A nanobody on a RelE/ParE-family toxin: learning the interface one mutation at a time

The part of the target that this binder covers is a mixed surface. Two helical stretches and the loops beside them supply most of it, with one aromatic residue from a strand. Greasy side chains form patches, and around them sit many positive charges and a few negative ones. A good binder therefore has to fill the greasy patches with side chains that fit and place its own charges opposite suitable partners.

The target is a type II toxin-antitoxin system RelE/ParE family toxin; the binder is a nanobody, a single antibody domain that binds mainly through three loops, CDR1, CDR2 and CDR3. Everything said here about structure and binding comes from computation, not from experiment.

Target sequence: MSTDDTAVAIFHSEAEREIGRLDATDSNDALTAIINCLSHPVPESVIEKGYENCKELQQLRQGDLRLYVTLVTDIPDYTVLWVFAVKKHRYRNLQKFDARACGKVRALREISSDEIEGYLQRNEALTLEKLRQTREKL
Starting nanobody: QVQLQESGGGLVQPGGSLRLSCAASGSTSGILLRGWYRQVPGKERELVATINRGGSTKFADSARGRFTISRGNAKNTVYLQMNNLKPEDTAVYYCWSLSLSSPAEGTWGQGTQVTVSS

The predicted pose of the binder on its target:
Amino acid sequence: MSTDDTAVAIFHSEAEREIGRLDATDSNDALTAIINCLSHPVPESVIEKGYENCKELQQLRQGDLRLYVTLVTDIPDYTVLWVFAVKKHRYRNLQKFDARACGKVRALREISSDEIEGYLQRNEALTLEKLRQTREKL
Amino acid sequence: QVQLQESGGGLVQPGGSLRLSCAASGSTSGILLRGWYRQVPGKERELVATINRGGSTKFADSARGRFTISRGNAKNTVYLQMNNLKPEDTAVYYCWSLSLSSPAEGTWGQGTQVTVSS
Repeated sequence: MSTDDTAVAIFHSEAEREIGRLDATDSNDALTAIINCLSHPVPESVIEKGYENCKELQQLRQGDLRLYVTLVTDIPDYTVLWVFAVKKHRYRNLQKFDARACGKVRALREISSDEIEGYLQRNEALTLEKLRQTREKL
Repeated sequence: QVQLQESGGGLVQPGGSLRLSCAASGSTSGILLRGWYRQVPGKERELVATINRGGSTKFADSARGRFTISRGNAKNTVYLQMNNLKPEDTAVYYCWSLSLSSPAEGTWGQGTQVTVSS
């Protein structure tokens, strides 16, 4: 059997803090959106288009939550969803994610399989199994 | 890299009360859930109570109605108030936290002994 990619989520510290401030329903919804994306046969199909000036900065929706993400599928052995921010409602002003954020997003997409394995070993990347287990405890 | 420190355990007679405290330090900004587990020798750790950042709580059936869990305001401290203690509450009580960066089982403190005996 060809090796299927291992699906993982990696959270920027801001997204981690934002999820921690949500109530139980909203934090469950945030994890559910991530799980649904990573478990989908075609994860790209649930990702909303990026911005014109930064196509790498993408979005997921779940109820009134908006997750700011980038999906990376061209890394050997891994499908990676980087999660940068989790907000309720559409932000009126999204320029905070414009040029500077885009450079950071692009840099993160250059990550290697070895670096991802390091994140996993340090518990800084979450597999589908870990995401589901964490959600169940919420 | 969350460190948890329990205090408040001890010996108490049946019907008595104890309050356990758990201070969290280190990388606490990403903690999703805090709580308490307990372990009787020879058995697996079992959930006692949890509290999230929004203040929502869950309790094991054995604790519901007798125990309360709360969070210190401006503090990284969680409290477990245990009332009407029974001999079957005798256990080592572990402070516990869960974050996205922790193991799926969560992170444990060192434990504090609670003994309920005449």

Residues are numbered sequentially along each chain, not by an antibody scheme. On the target, the greasy residues are F11, I19, L31, L126 and L138; the nearby charges include E16, R17, R21, D23, K130 and K137. In the starting model, CDR1 of the binder placed S29 on target R17 and L32 on target I19 and L138. In CDR2, R53 lay on G20 and R21, and the K58 side chain hydrogen-bonded to the backbone of L138. CDR3 did the most: W96 and L98 lay along K137, L98 also met T134, L100 nestled among F11, E16 and L126, and A104 rested on Q133. The backbones of L100 and S102 both hydrogen-bonded to K130.

Trial 1 combined S29D in CDR1 with P103S in CDR3. The old S29 rested on target R17, while P103 only grazed N123 and K130. Predicted binding was essentially unchanged, so the starting design remained the best design so far. In the model, D29 kept its contact with R17 and formed a salt bridge with R21, and S103 grazed the same two residues as before. An acid suits this positive patch, but the gain in charge pairing probably brought little net benefit.

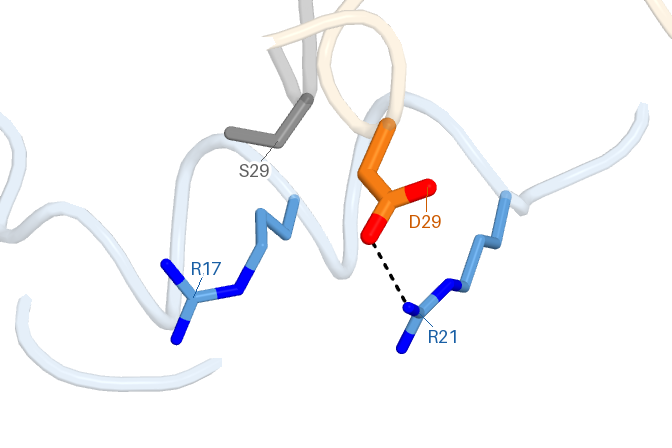
S29D on the binder, with target residues R17 and R21; the old side chain is gray, the new one orange and the target blue. Dashes in these pictures mark polar contacts in a single prediction; the description keeps to bonds found in a majority of the models.

Trial 2 changed two CDR3 serines, S99N+S101D. S99 had slight contact with target E16, and S101 had slight contact with E16, R122, N123 and K130. The pair is predicted to bind more weakly, and the mutations were dropped. The model gave no reliable placement for the new side chains, so any cause is uncertain; one possibility is that D101, though near positive charges, was repelled by E16.

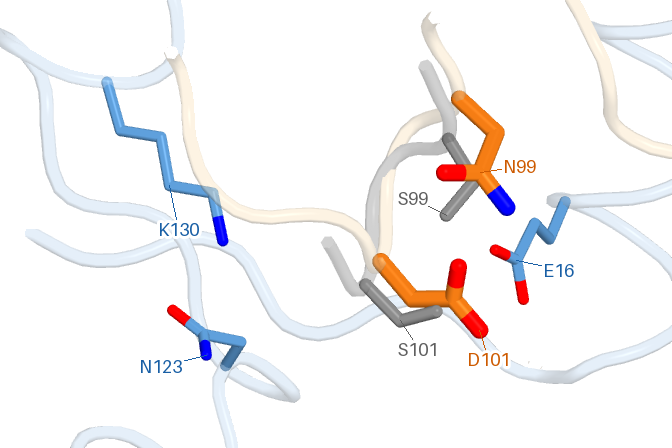
S99N and S101D on the binder, with target residues E16, N123 and K130.

Trial 3 moved to CDR2 with R53Q+G54V. The R53 side chain had hydrogen-bonded to the backbone of target G20 and also lain against R21; G54 had no lasting contact. The pair is predicted to be advantageous, and both mutations were carried forward in a new best design so far. Q53 still rested on G20, V54 now touched D23, and the unchanged binder residue L33 gained contact with L138. Removing a positive charge from beside R21 may have helped, but the two mutations were not tested apart.

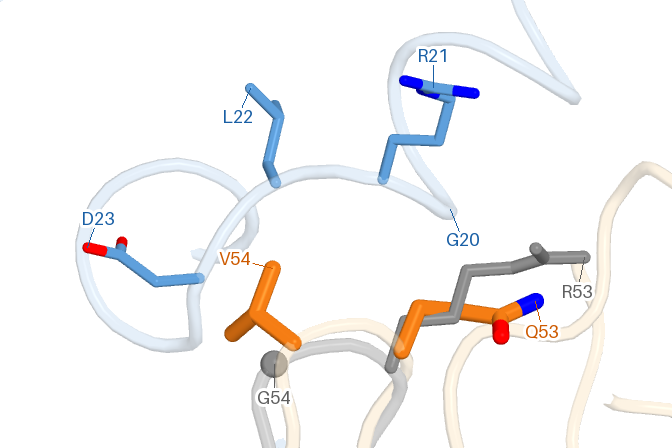
R53Q and G54V on the binder, with target residues G20, R21, L22 and D23.

Trial 4 tested L100I+S101W in CDR3. L100 sat against target F11, E16 and L126, with its backbone hydrogen-bonded to K130; S101 made only light contact with E16, N123 and K130. The pair is computed to be strongly unfavorable, and the best design so far was kept. The model could not place either new residue with confidence. Tryptophan is far bulkier than serine and may not have fitted, but the change of shape at position 100 could equally be to blame.

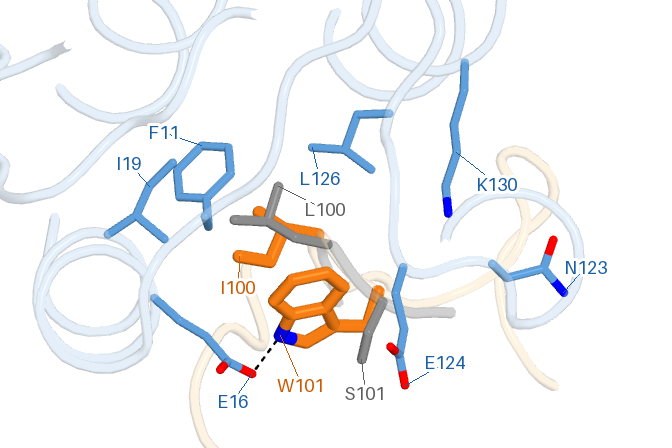
L100I and S101W on the binder, with target residues F11, E16, I19, N123, E124, L126 and K130.

Trial 5 paired S102E with A104S, also in CDR3. The backbone of S102 hydrogen-bonded to target K130; A104 rested on Q133 and made a backbone hydrogen bond to K137. Predicted binding was weaker, and neither mutation was kept. S104 gained a hydrogen bond to Q133 and preserved the one to K137, but E102 had no lasting contact. L100 also lost its contact with L126 and its backbone bond to K130. These losses around K130 and L126 probably outweighed the new polar contact.

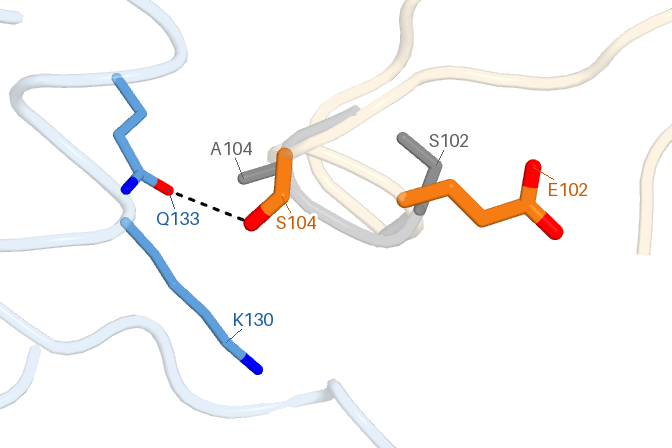
S102E and A104S on the binder, with target residues K130 and Q133.

Trial 6 joined L32I in CDR1 to L98Y in CDR3. L32 covered target I19 and L138, and L98 covered T134 and K137. The combination is predicted to bind more weakly and was set aside. I32 stayed on L138 but now touched E16 and G20 instead of I19. Y98 kept both of its neighbors and added a hydrogen bond to T134, while A104 lost its contact with Q133. One added hydrogen bond seemingly did not make up for the altered greasy contacts.

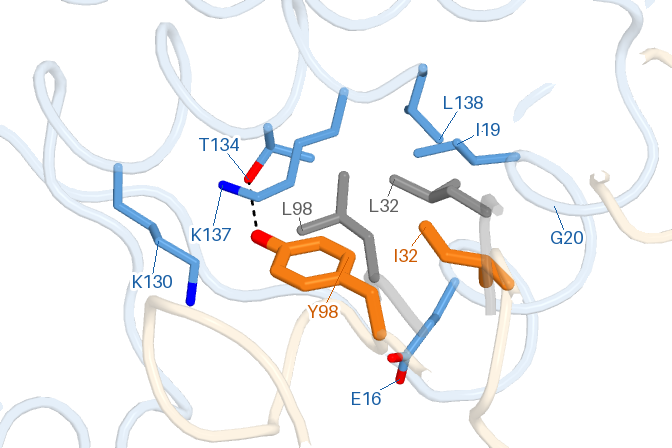
L32I and L98Y on the binder, with target residues E16, I19, G20, K130, T134, K137 and L138.

Trial 7 brought back S29D, this time with S102T. By now S29 made only passing contact with target E16 and R17, and the S102 backbone still bonded to K130. Predicted binding was about level, and the best design so far did not change. D29 sat more firmly on R17, the Q53 side chain hydrogen-bonded to the backbone of G20, and L100 reached I19; T102, however, lost its steady contact with K130. Gains and losses may have roughly cancelled.

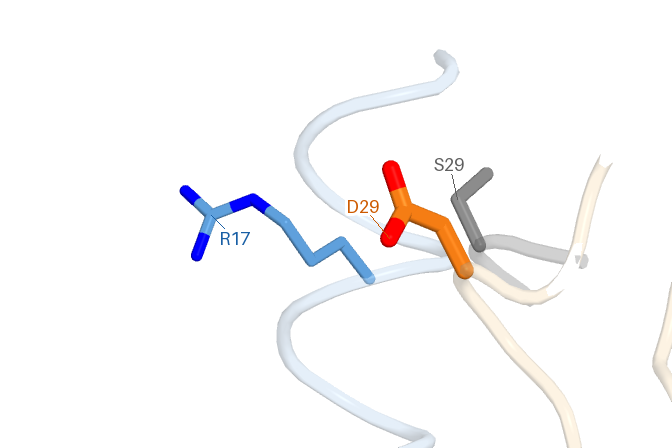
S29D on the binder, with target residue R17.

Trial 8 replaced two well-connected residues, K58I+L100D. The K58 side chain hydrogen-bonded to the backbone of target L138, and L100 occupied the site formed by F11, E16 and L126, with its backbone bonded to K130. The pair is predicted to be severely damaging, and it was rejected. No trustworthy pose emerged. An acid at position 100 would put a charge among greasy residues and near E16, while isoleucine at 58 cannot make the side-chain hydrogen bond; the trial does not separate the two effects.

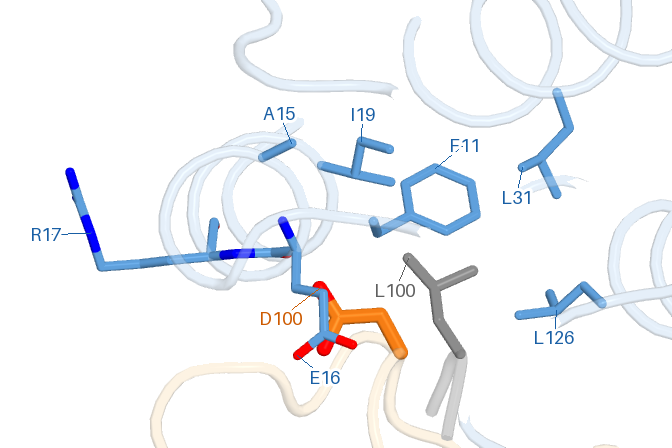
L100D on the binder, laid onto the earlier design's pose, with target residues F11, A15, E16, R17, I19, L31 and L126.

Trial 9 combined S29D with N52P in CDR2. S29 lightly touched target E16 and R17; N52 lightly touched D23 and A24. Predicted binding was improved, and both mutations joined the best design so far. D29 rested on R17, while P52 had only a slight contact with A24. The acid suits the positive arginine, but S29D had brought no clear gain in its two earlier pairings. Proline's rigidity may have steadied the loop, though the contacts cannot show this.

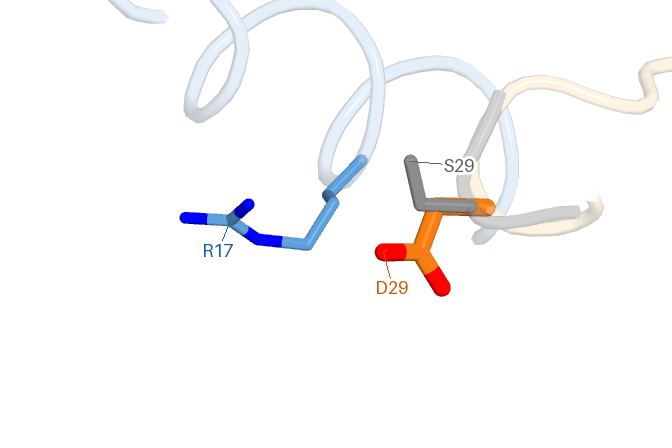
S29D on the binder, with target residue R17.

Trial 10 changed CDR1 by G30T+L32I. G30 barely met target E16, and L32 lay on I19 and L138. The pair is predicted to be tolerated, with no clear gain, so it was not adopted. T30 made fuller contact with E16, I32 held both of its greasy partners, and D29 formed a salt bridge with R17. Isoleucine is similar in size and greasiness to leucine, which may be why this site coped.

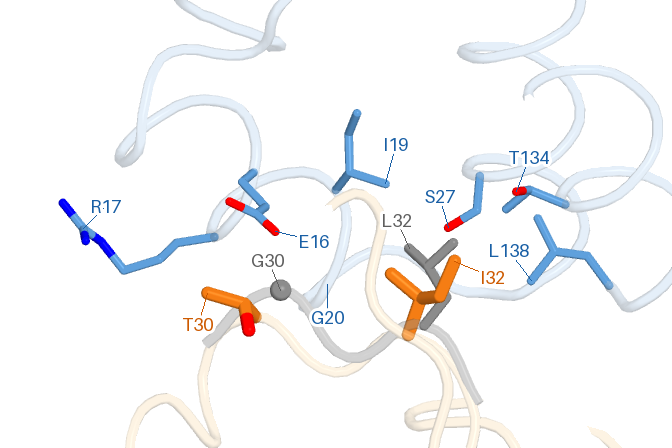
G30T and L32I on the binder, with target residues E16, R17, I19, G20, S27, T134 and L138.

Trial 11 returned to CDR3 with S102T+E105D. The S102 backbone bonded to target K130, and E105 lightly touched K137. The pair is computed to be unfavorable, and the best design so far stood. Yet T102 retained the backbone bond and D105 the light touch, so the contacts do not explain the drop.

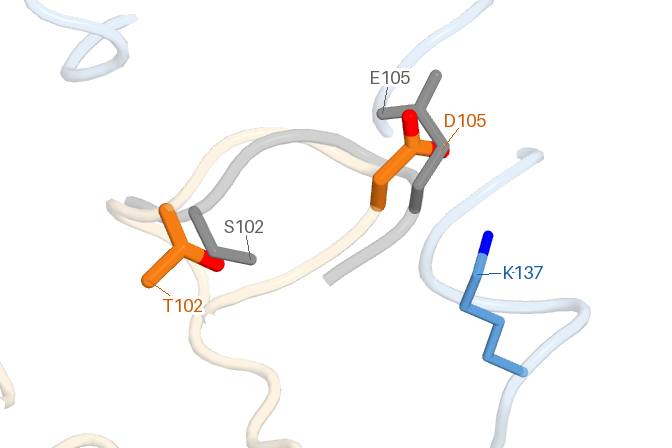
S102T and E105D on the binder, with target residue K137.

Trial 12 tried G30D+L32Y. As before, G30 was just within reach of target E16, and L32 covered I19 and L138. Predicted binding was much weaker, and both mutations were discarded. The new side chains had no dependable placement. D30 would bring a negative charge near E16, and Y32 is larger and more polar than leucine; either could have hurt.

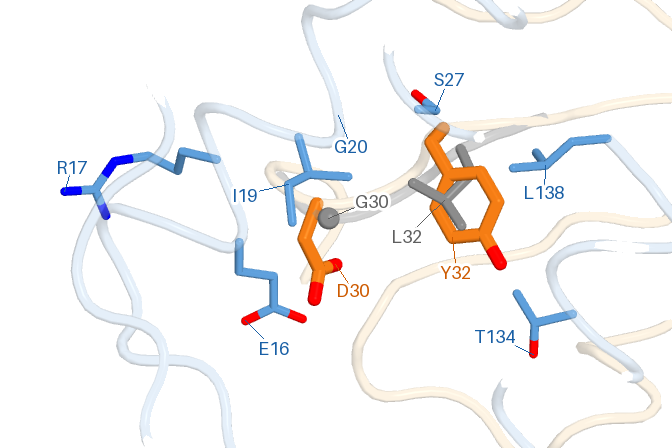
G30D and L32Y on the binder, laid onto the earlier design's pose, with target residues E16, R17, I19, G20, S27, T134 and L138.

Trial 13 was a single mutation, L100Y. L100 now lay against target F11, E16 and I19, its backbone bonded to K130. The mutation is predicted to be highly damaging, and leucine was retained. The model offered no confident position for Y100. Its extra bulk and polar hydroxyl are plausible reasons, since leucine already filled a mainly greasy site.

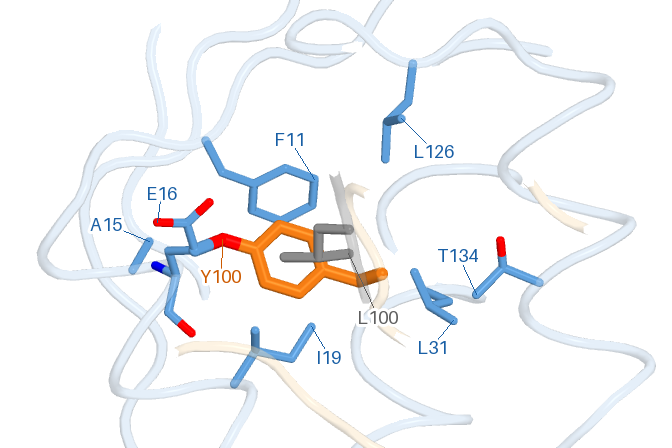
L100Y on the binder, with target residues F11, A15, E16, I19, L31, L126 and T134.

Trial 14 put another aromatic residue in the same place, L100F, replacing the same contacts with target F11, E16, I19 and K130. Predicted binding was again far weaker, and the best design so far was unchanged. Here the pose was clear: F100 kept every one of those contacts and added L31 and L126. The contact list alone would suggest a gain, so it does not account for the loss; a strained fit for the larger ring is only a possibility.

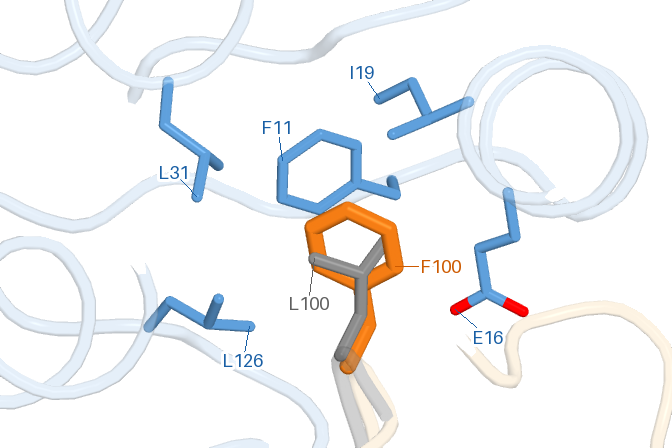
L100F on the binder, with target residues F11, E16, I19, L31 and L126.

Trial 15 altered neighboring CDR1 leucines, L32Q+L33F. L32 lay on target I19 and L138, and L33 also touched L138. The pair is predicted to bind far more weakly and was not carried forward. Neither new residue could be placed reliably. Polar glutamine is a poor match for the greasy I19 and L138, although the larger F33 may have contributed.

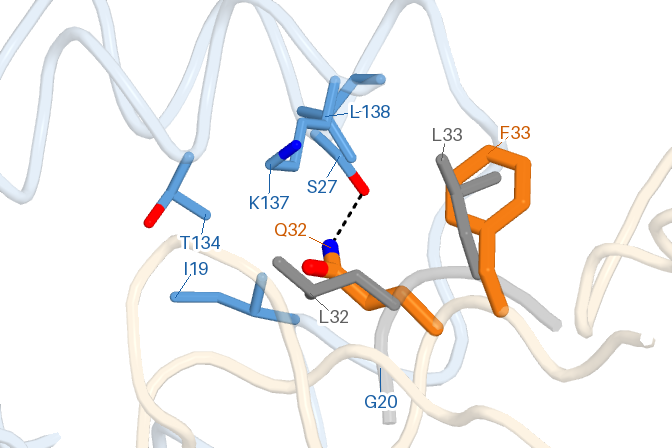
L32Q and L33F on the binder, with target residues I19, G20, S27, T134, K137 and L138.

Trial 16 tested G30R alone. G30 had only a faint contact with target E16. The mutation is predicted to bind more tightly, and it became part of the best design so far. R30 lay along E16 and formed a salt bridge with it, while D29 formed one with R17. R30 also came near the like-charged R17, but the attraction to E16 probably outweighed that cost.

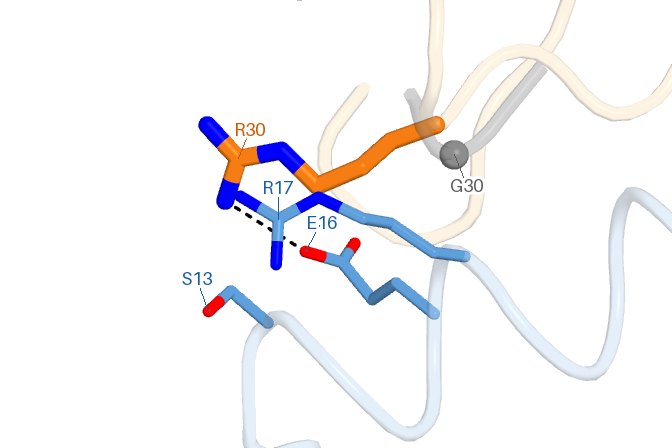
G30R on the binder, with target residues S13, E16 and R17.

The best design overall is therefore the one from trial 16, carrying S29D, G30R, N52P, R53Q and G54V. It is predicted to bind far more tightly than the start, with moderate confidence in the modelled interface.

Final nanobody: QVQLQESGGGLVQPGGSLRLSCAASGSTDRILLRGWYRQVPGKERELVATIPQVGSTKFADSARGRFTISRGNAKNTVYLQMNNLKPEDTAVYYCWSLSLSSPAEGTWGQGTQVTVSS

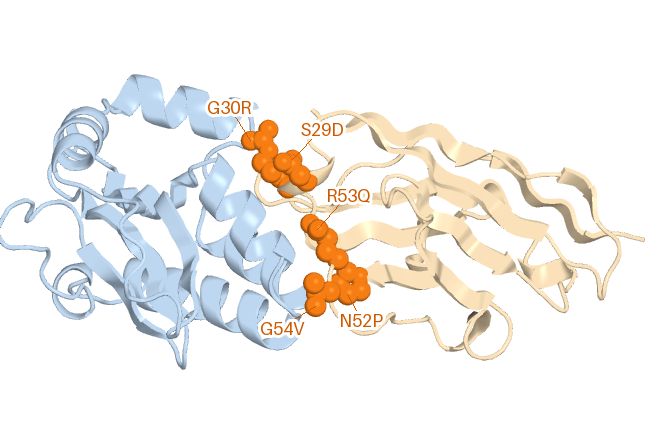
The whole final complex, with the target pale blue, the binder pale orange and the side chains that differ from the start shown as orange spheres.

Taken together, the predictions favor a binder with a greasy core and well-matched charges at its edge. Position 100 is the clearest case: it calls for leucine against F11, E16 and L126. Tyrosine and phenylalanine each failed there alone, and isoleucine and aspartate failed in pairs. Position 32 also favors a greasy, branched side chain facing I19 and L138. Isoleucine had mixed results in combinations, while pairs containing tyrosine or glutamine fared far worse.

At the CDR1 edge, arginine at 30 suits E16, and an acid at 29 suits R17, though the benefit of D29 was never isolated. The pair containing aspartate at 30 did badly. In CDR2, Q53 with V54 is favored as a pair, as is P52 alongside D29. K58 is worth keeping for its hydrogen bond to L138, though it was replaced only together with L100. In CDR3, the backbone bonds to K130 seem worth protecting, and the changes tried at 98, 99, 101, 102 and 104 gave no predicted gain. Above all, avoid bulk or charge at position 100, and do not judge a mutation by its number of contacts alone.